# Ranking nanobody variants against a RelE/ParE family toxin

A helical surface that mixes charged and greasy side chains poses a double problem: a binder has to cover the nonpolar groups while leaving the charges either wet or paired with polar partners. The site on this target, a type II toxin-antitoxin system RelE/ParE family toxin from Actinomycetes, was such a surface, with leucine and methionine lying among glutamate, aspartate and arginine.

Target sequence: MSDTWRWEYDPDEAHVVAGLPSHLIGEVERIASELVDLATMGVDVTDLGKGPHPGVPGGLRRLGIGGDGWLYFLAMPRLRLIVITRVIPPYEDL

Starting nanobody (VHH): EVQLVESGGGLVKPGGSLRLSCAASGFPFSTYNMAWFRQAPGKEREFVSAIMIAGTTYYADSVKGRFTISRDNAKNSLYLQMNSLRAEDTAVYYCAALLVRGDLIIEEYWGQGTLVTVSS

Here is the predicted structure of the unmutated complex.
Amino acid sequence: MSDTWRWEYDPDEAHVVAGLPSHLIGEVERIASELVDLATMGVDVTDLGKGPHPGVPGGLRRLGIGGDGWLYFLAMPRLRLIVITRVIPPYEDL
Amino acid sequence: EVQLVESGGGLVKPGGSLRLSCAASGFPFSTYNMAWFRQAPGKEREFVSAIMIAGTTYYADSVKGRFTISRDNAKNSLYLQMNSLRAEDTAVYYCAALLVRGDLIIEEYWGQGTLVTVSS
């Protein structure tokens, strides 16, 4: 079993980022890599961003991207995996 | 020799504000991810906030909206603005500089901490 944190698009890259400008996709992938770095550092990545229930870690979480856009992720510590599930682009990229 | 020196801690009433600083030397500050951690008496050290080399900021859910992390690479300094302080924010706050490659922490530096007490 891998003990290395990694990230993936879920279900795949095309479903999550098709049609987005390349600079935004670059930002998404940089943030995904930063989440992996934080997890490797021992940060509880299930506590980052905003979740479905205030003050409750876990579940689908979101982070701001490009001011008013959103990046959605799920952290699965048992698998050492972060999946990027949805990107809502900021107004400037619509 | 690497140094991280925190300052700005103290006693403050609930609802108050404090600004923590961390002065760094002895390493290429701008190329490290920087973070604040805290440890309350009898509890494990917990993550507070990070600012990455690209400038992206991350916050533990318990401090989001109240705390703001920032860095000044020209001054080799890391900051934490803490607003709307609560008793549960009482802890020793630590500055950390971390370099990670893959699944390994390559370099890890910690300050000695600064005490924040939030009490009536």

Residues were numbered sequentially along each chain, without an antibody numbering scheme. Every structure and every effect on binding described here was computed by prediction, and none was measured.

In the starting model, the binder's CDR2 lay against target R30, E34 and several leucines, while CDR3 met target T40 and M41. Framework residues reached target V43, D47 and L48. This design was the first reference. Each candidate was made from the current reference, compared with it, and replaced it only if it ranked higher.

## D103G and L104I

Predicted affinity increased with the paired CDR3 mutations D103G and L104I. Binder D103 had only grazed target T4, whereas glycine brushed T4, W5, V36 and T40. Binder L104 had lacked a steady partner, and isoleucine settled against target T4. Removing a negative charge near an acidic helix may have helped, but neither mutation was tested alone. Both entered the reference.

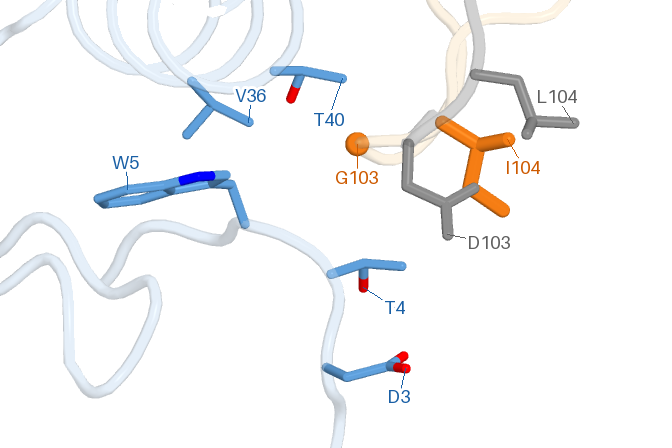
D103G and L104I with target D3, T4, W5, V36 and T40, showing old side chains in gray, new ones in orange and target residues in blue. The close-ups each come from a single predicted structure, whose polar contacts are dashed; the text counts only contacts that most of the models share.

## Y58L

The CDR2 mutation Y58L made the modelled interface deteriorate sharply. The tyrosine had hydrogen-bonded to target E34 while resting against E34, L38 and L63. With leucine, no reliable binding pose emerged. Leucine kept the hydrophobic character but lacked both ring and hydroxyl, suggesting that greasiness alone was insufficient here.

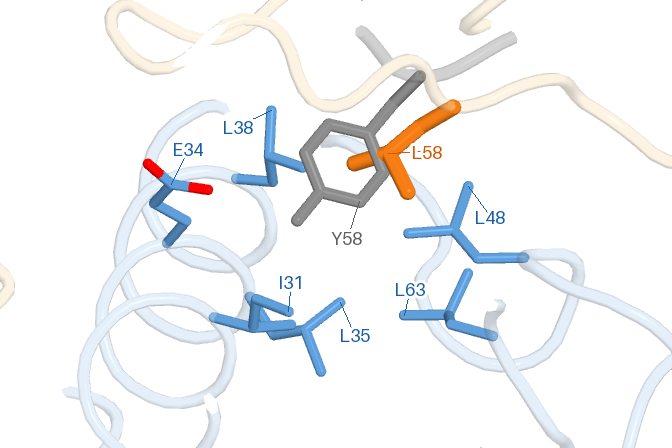
Y58L with target I31, E34, L35, L38, L48 and L63.

## M52H

With M52H, also in CDR2, predicted affinity decreased greatly. Methionine had lain across target E34 and L38, and the histidine candidate could not be placed with confidence. A rigid, polar ring was probably a poor substitute for a flexible chain that could follow the helix surface.

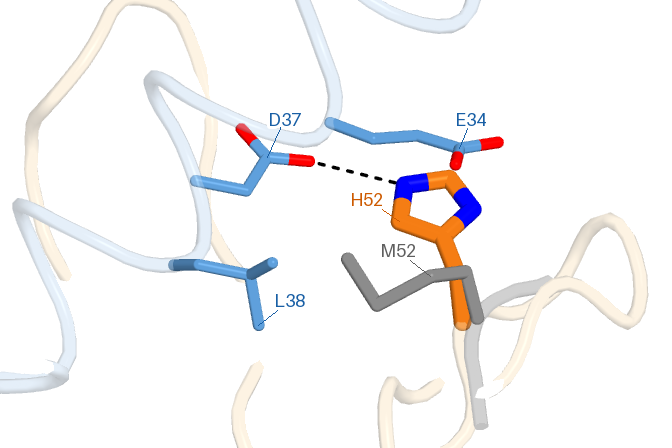
M52H beside target E34, D37 and L38.

## M52N

M52N brought a large decrease in predicted affinity. The methionine's packing against target E34 and L38 gave way to an uncertain pose. Asparagine and histidine differed in shape but shared polarity, which pointed to a need for nonpolar contact. The reference kept M52.

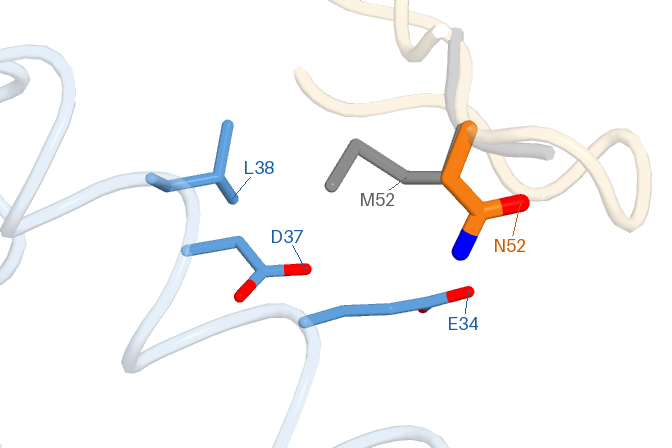
M52N, laid onto the earlier design's pose, with target E34, D37 and L38.

## N33P and I104W

When N33P in CDR1 accompanied I104W in CDR3, the modelled interface deteriorated severely. Proline lost the asparagine's faint contact with target D37, while tryptophan leaned on target T4 as isoleucine had. Elsewhere, binder M52 came away from target L38. Either proline's backbone restraint or tryptophan's bulk could have shifted the loops, and neither mutation was kept.

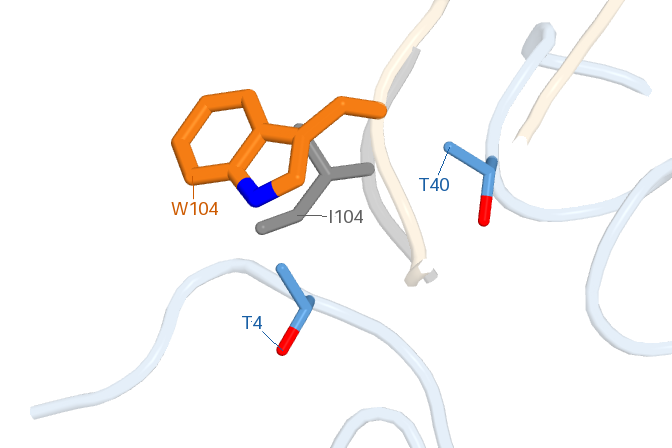
I104W with target T4 and T40.

## T56V

Predicted affinity fell steeply with T56V in CDR2. Threonine had both packed against target E34 and hydrogen-bonded to it, but valine hardly reached that residue. Because the mutation exchanged a hydroxyl for a methyl with little change in size, the lost hydrogen bond was the likeliest cause.

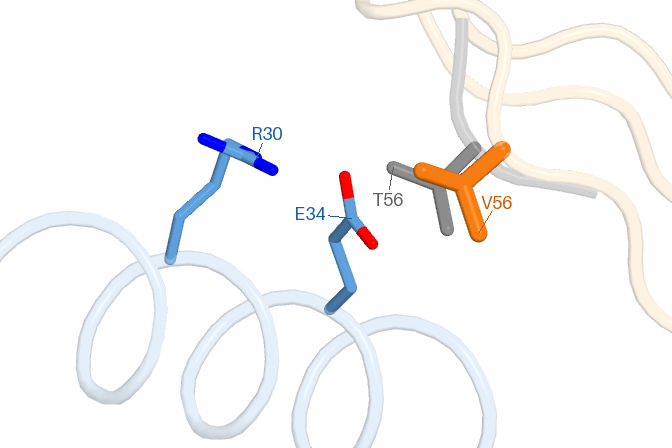
T56V next to target R30 and E34.

## I104S

The modelled interface improved with I104S. Isoleucine had rested on target T4, whereas serine made only glancing contact with target T40. The contacts alone did not explain the gain, although a small polar residue may have suited a partly exposed loop position. S104 joined G103 in the new reference.

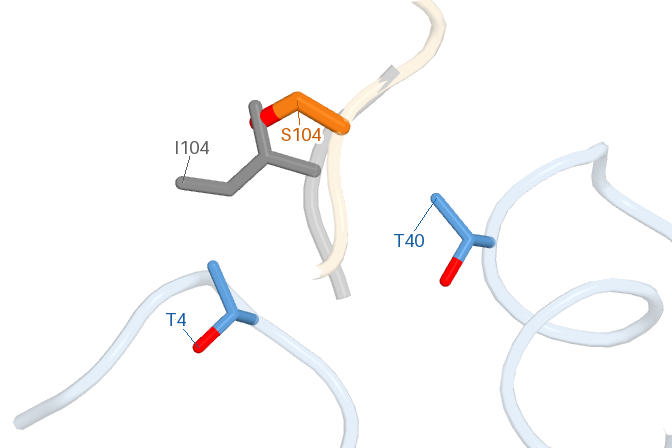
I104S with target T4 and T40.

## T56S and Y58K

Combining T56S with Y58K decreased predicted affinity by a wide margin. In the reference, binder T56 hydrogen-bonded to target R30 and E34, and binder Y58 bonded to E34 while covering target L38, L48 and L63. The candidate had no dependable pose. Serine retained a hydroxyl and lysine could in principle have paired with glutamate, so the missing ring was a plausible cause, though the two effects could not be separated.

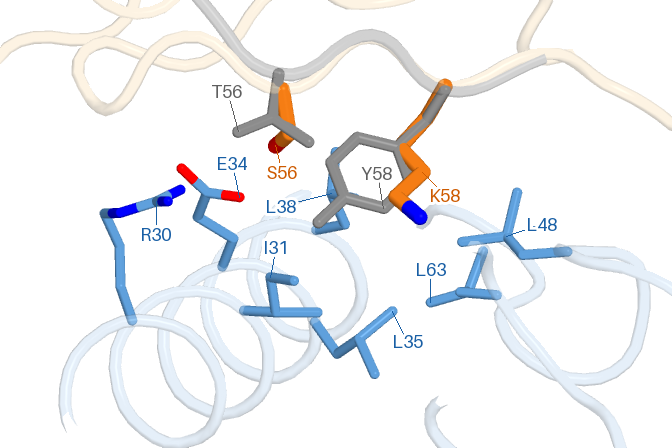
T56S and Y58K, laid onto the earlier design's pose, with target residues including R30, E34, L38 and L48.

## Y58Q

Y58Q on its own caused a major deterioration of the modelled interface. The tyrosine's contacts with target E34, L38, L48 and L63 were replaced by no convincing arrangement. Glutamine could donate a hydrogen bond, but it presumably offered too little nonpolar surface to the leucines.

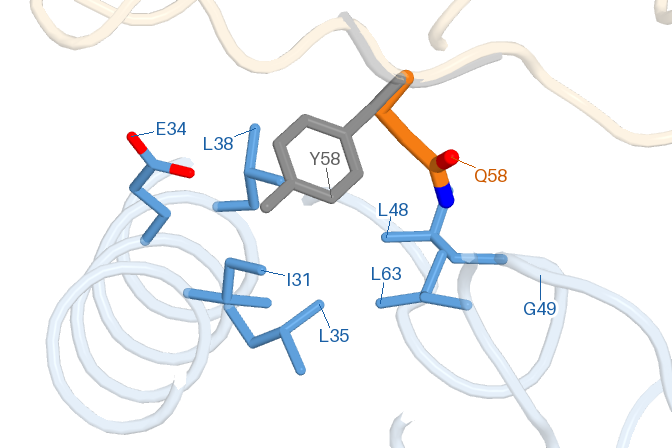
Y58Q, laid onto the earlier design's pose, with target residues including E34, L38, L48 and L63.

## N33Y and M52R

The candidate carrying N33Y and M52R had far lower predicted affinity. Binder N33 had skimmed target D37, and binder M52 had covered target E34 and L38. After the mutations, the nanobody's placement was uncertain. Arginine's charge might have seemed a match for those acidic residues, but any attraction evidently failed to offset losing methionine, adding a bulky tyrosine, or both.

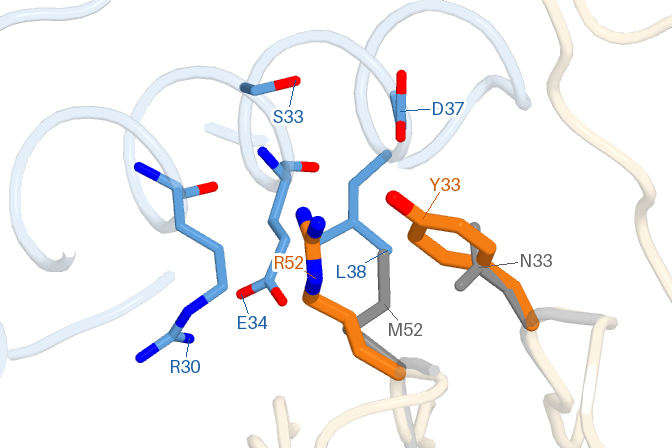
N33Y and M52R, laid onto the earlier design's pose, with target R30, S33, E34, D37 and L38.

## L98F

L98F in CDR3 increased predicted affinity. Phenylalanine packed against target M41, as leucine had, and binder N33 now also met M41. A hydrogen bond from binder K64 to the backbone of target G49 disappeared. The broad aromatic face probably enclosed the methionine better, in keeping with the favorable contact between sulfur and aromatic rings. F98 was carried forward with G103 and S104.

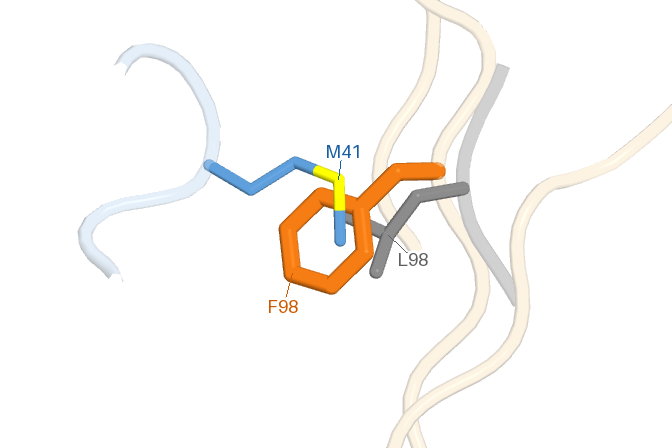
L98F beside target M41.

## Y58W and F98L

The modelled interface deteriorated markedly under Y58W and F98L. Tryptophan kept a hydrogen bond to target E34 and extended the tyrosine's packing to target I31, L35 and L63. Leucine still touched target M41, but binder N33 no longer did, and binder D61 lost its backbone hydrogen bond to target D47.

Undoing L98F probably explained part of the loss, and the larger ring at position 58 may have displaced the nearby framework. Wider contact at one residue did not ensure a better interface overall.

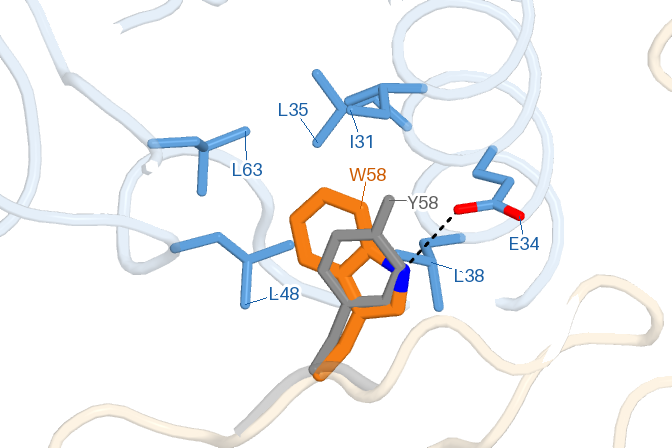
Y58W among target I31, E34, L35, L38, L48 and L63.

## Y58H

A large drop in predicted affinity followed Y58H. Histidine preserved the hydrogen bond to target E34 and the contact with L38, but lost the tyrosine's packing against E34 and L48. Binder T56 also lost its bond to target R30, while binder G103 gained a backbone hydrogen bond to target T40. The smaller, more polar ring seemed to satisfy the glutamate without adequately covering the hydrophobic patch.

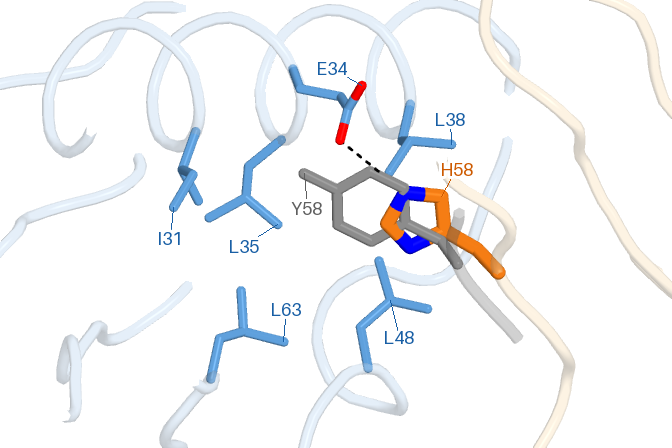
Y58H with target I31, E34, L35, L38, L48 and L63.

## N33P and F98I

Together, N33P and F98I decreased predicted affinity. Isoleucine maintained position 98's contact with target M41, but proline lost the one that asparagine had made, and binder I105 left target T40. New contacts, from binder Y58 to target L63 and between the backbones of binder D61 and target D47, did not compensate. Looser packing around M41 was a reasonable explanation, to which either mutation could have contributed.

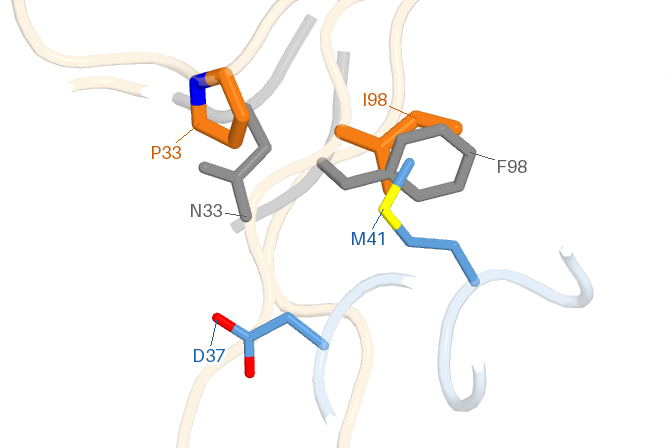
N33P and F98I with target D37 and M41.

## T56I

With T56I, the modelled interface deteriorated. Isoleucine lay against target R30 and E34 but could not reproduce threonine's hydrogen bonds to them. Its extra reach may have recovered some packing, which would fit a milder loss than valine had caused in an earlier reference. Both results argued for a hydroxyl beside these charged residues.

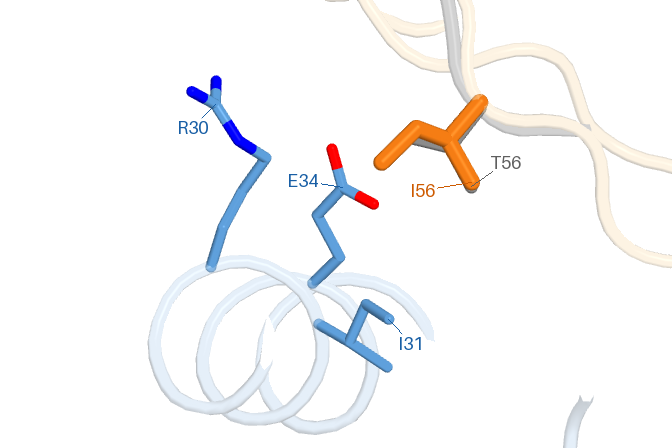
T56I near target R30, I31 and E34.

## Y58F and F98R

Predicted affinity decreased drastically for the pair Y58F and F98R. Binder Y58 had engaged target E34, L38 and L48, and binder F98 had covered target M41, but the candidate yielded no trustworthy pose. One mutation removed the hydroxyl that bonded to E34, and the other put a charge at a nonpolar contact. Either could have been costly, so the value of the hydroxyl alone remained unresolved.

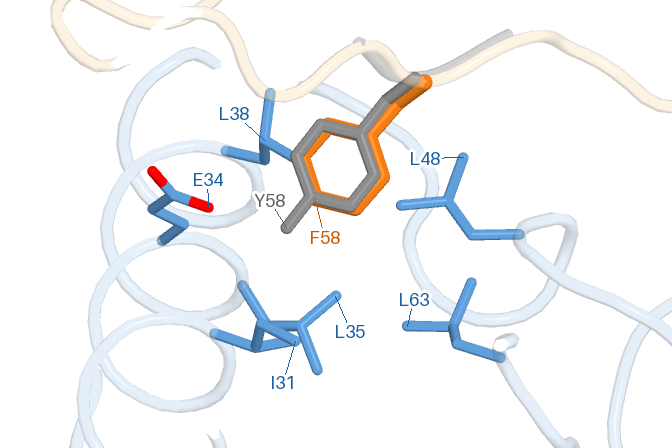
Y58F with target I31, E34, L35, L38, L48 and L63.

## T57L

T57L left predicted affinity essentially unchanged. Neither threonine nor leucine made lasting contact with the target, which probably explained the tolerance. Although it lay between two sensitive CDR2 residues, position 57 did not share their role. The reference retained threonine.

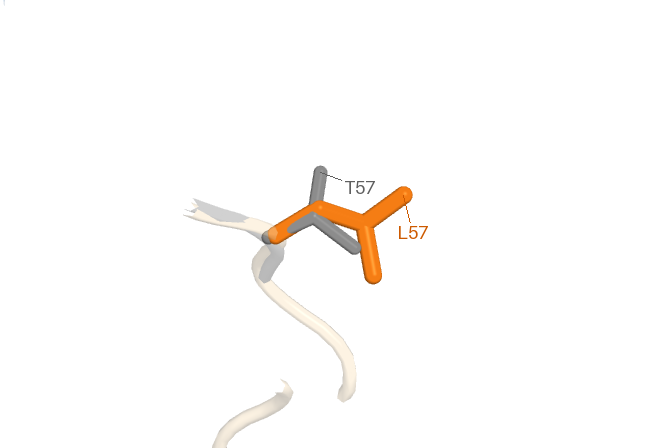
T57L, with no target residue close enough to be drawn.

## F98W

The modelled interface was about as good with F98W as without it. Tryptophan kept the contact with target M41, reached L38 and hydrogen-bonded to the backbone of D37. Binder F37 and I105 came into contact with M41 as binder N33 and V100 withdrew from it, and binder Y58 picked up target L63. Gains and losses appeared to cancel, and F98 stayed in the reference.

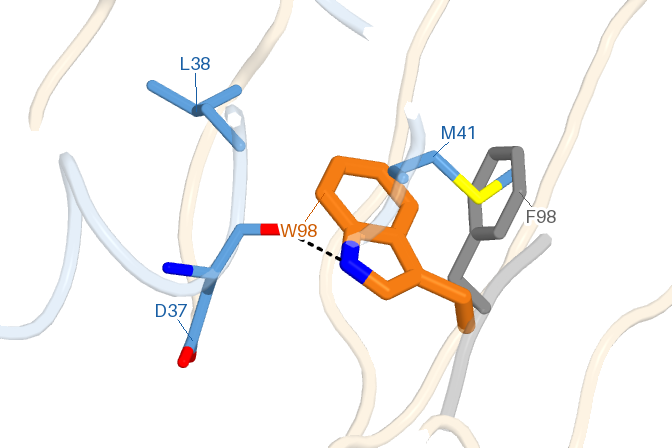
F98W with target D37, L38 and M41.

## V100W

V100W in CDR3 sharply decreased predicted affinity. Valine had nestled against target D37, T40 and M41, whereas tryptophan retained only D37. Binder N33 also lost M41, although binder F37 gained it and binder Y58 reached target L35 and L63. The indole was probably too large for the space that valine had occupied, and the mutation was not kept.

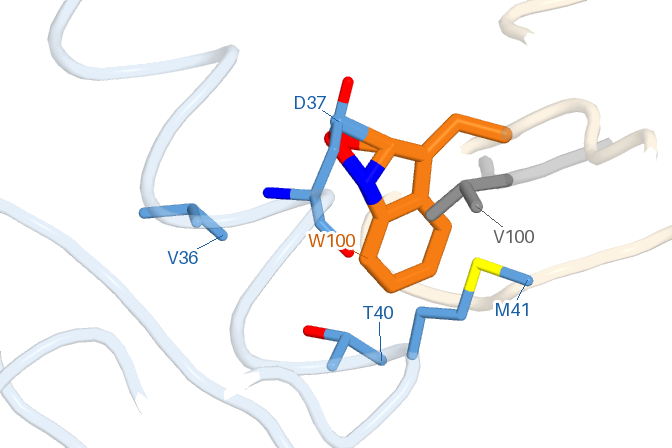
V100W beside target V36, D37, T40 and M41.

## The highest-ranked design

The best design of the series was the reference established by L98F. It differed from the start by L98F, D103G and L104S, all in CDR3. Its predicted affinity was far higher than that of the starting nanobody, and its interface was modelled with confidence.

Final sequence: EVQLVESGGGLVKPGGSLRLSCAASGFPFSTYNMAWFRQAPGKEREFVSAIMIAGTTYYADSVKGRFTISRDNAKNSLYLQMNSLRAEDTAVYYCAAFLVRGGSIIEEYWGQGTLVTVSS

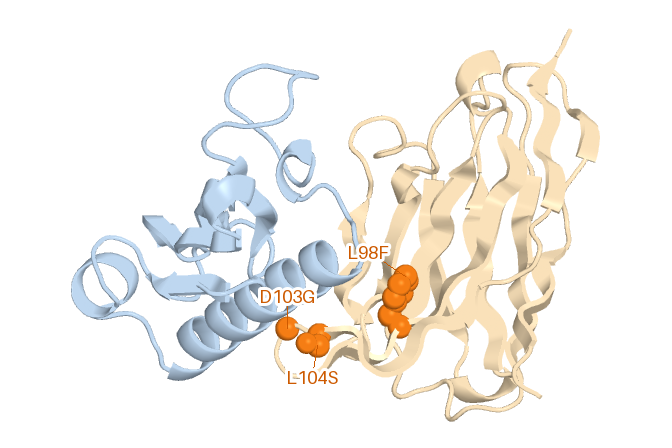
The whole final complex, with the target in pale blue, the binder in pale orange and the side chains that differ from the start as orange spheres.

## What the predictions favored at this site

Around target E34, the predictions favored hydrogen bonding combined with nonpolar cover. Binder T56 supplied a hydroxyl to target R30 and E34, and binder M52 laid a flexible chain over E34 and L38. Binder Y58 did both jobs, bonding to E34 while covering target L38 and L48. Polar replacements at 52, nonpolar ones at 56 and every candidate that altered Y58 ranked lower.

Around target M41, they favored an aromatic residue at binder position 98, either phenylalanine or tryptophan, and compact valine over tryptophan at 100. Binder N33 and I105 completed this patch against target M41 and T40, respectively, while framework F47 and D61 met target V43 and D47. Candidates with proline or tyrosine at 33, or with a new positive charge at 52, 58 or 98, fared poorly, though each carried a second mutation.

At the edge of the interface, the predictions favored small residues: serine at binder position 104 and, less certainly, glycine at 103. Above all, they argued against trading the existing hydrogen bonds and close fit for extra bulk or a seemingly complementary charge.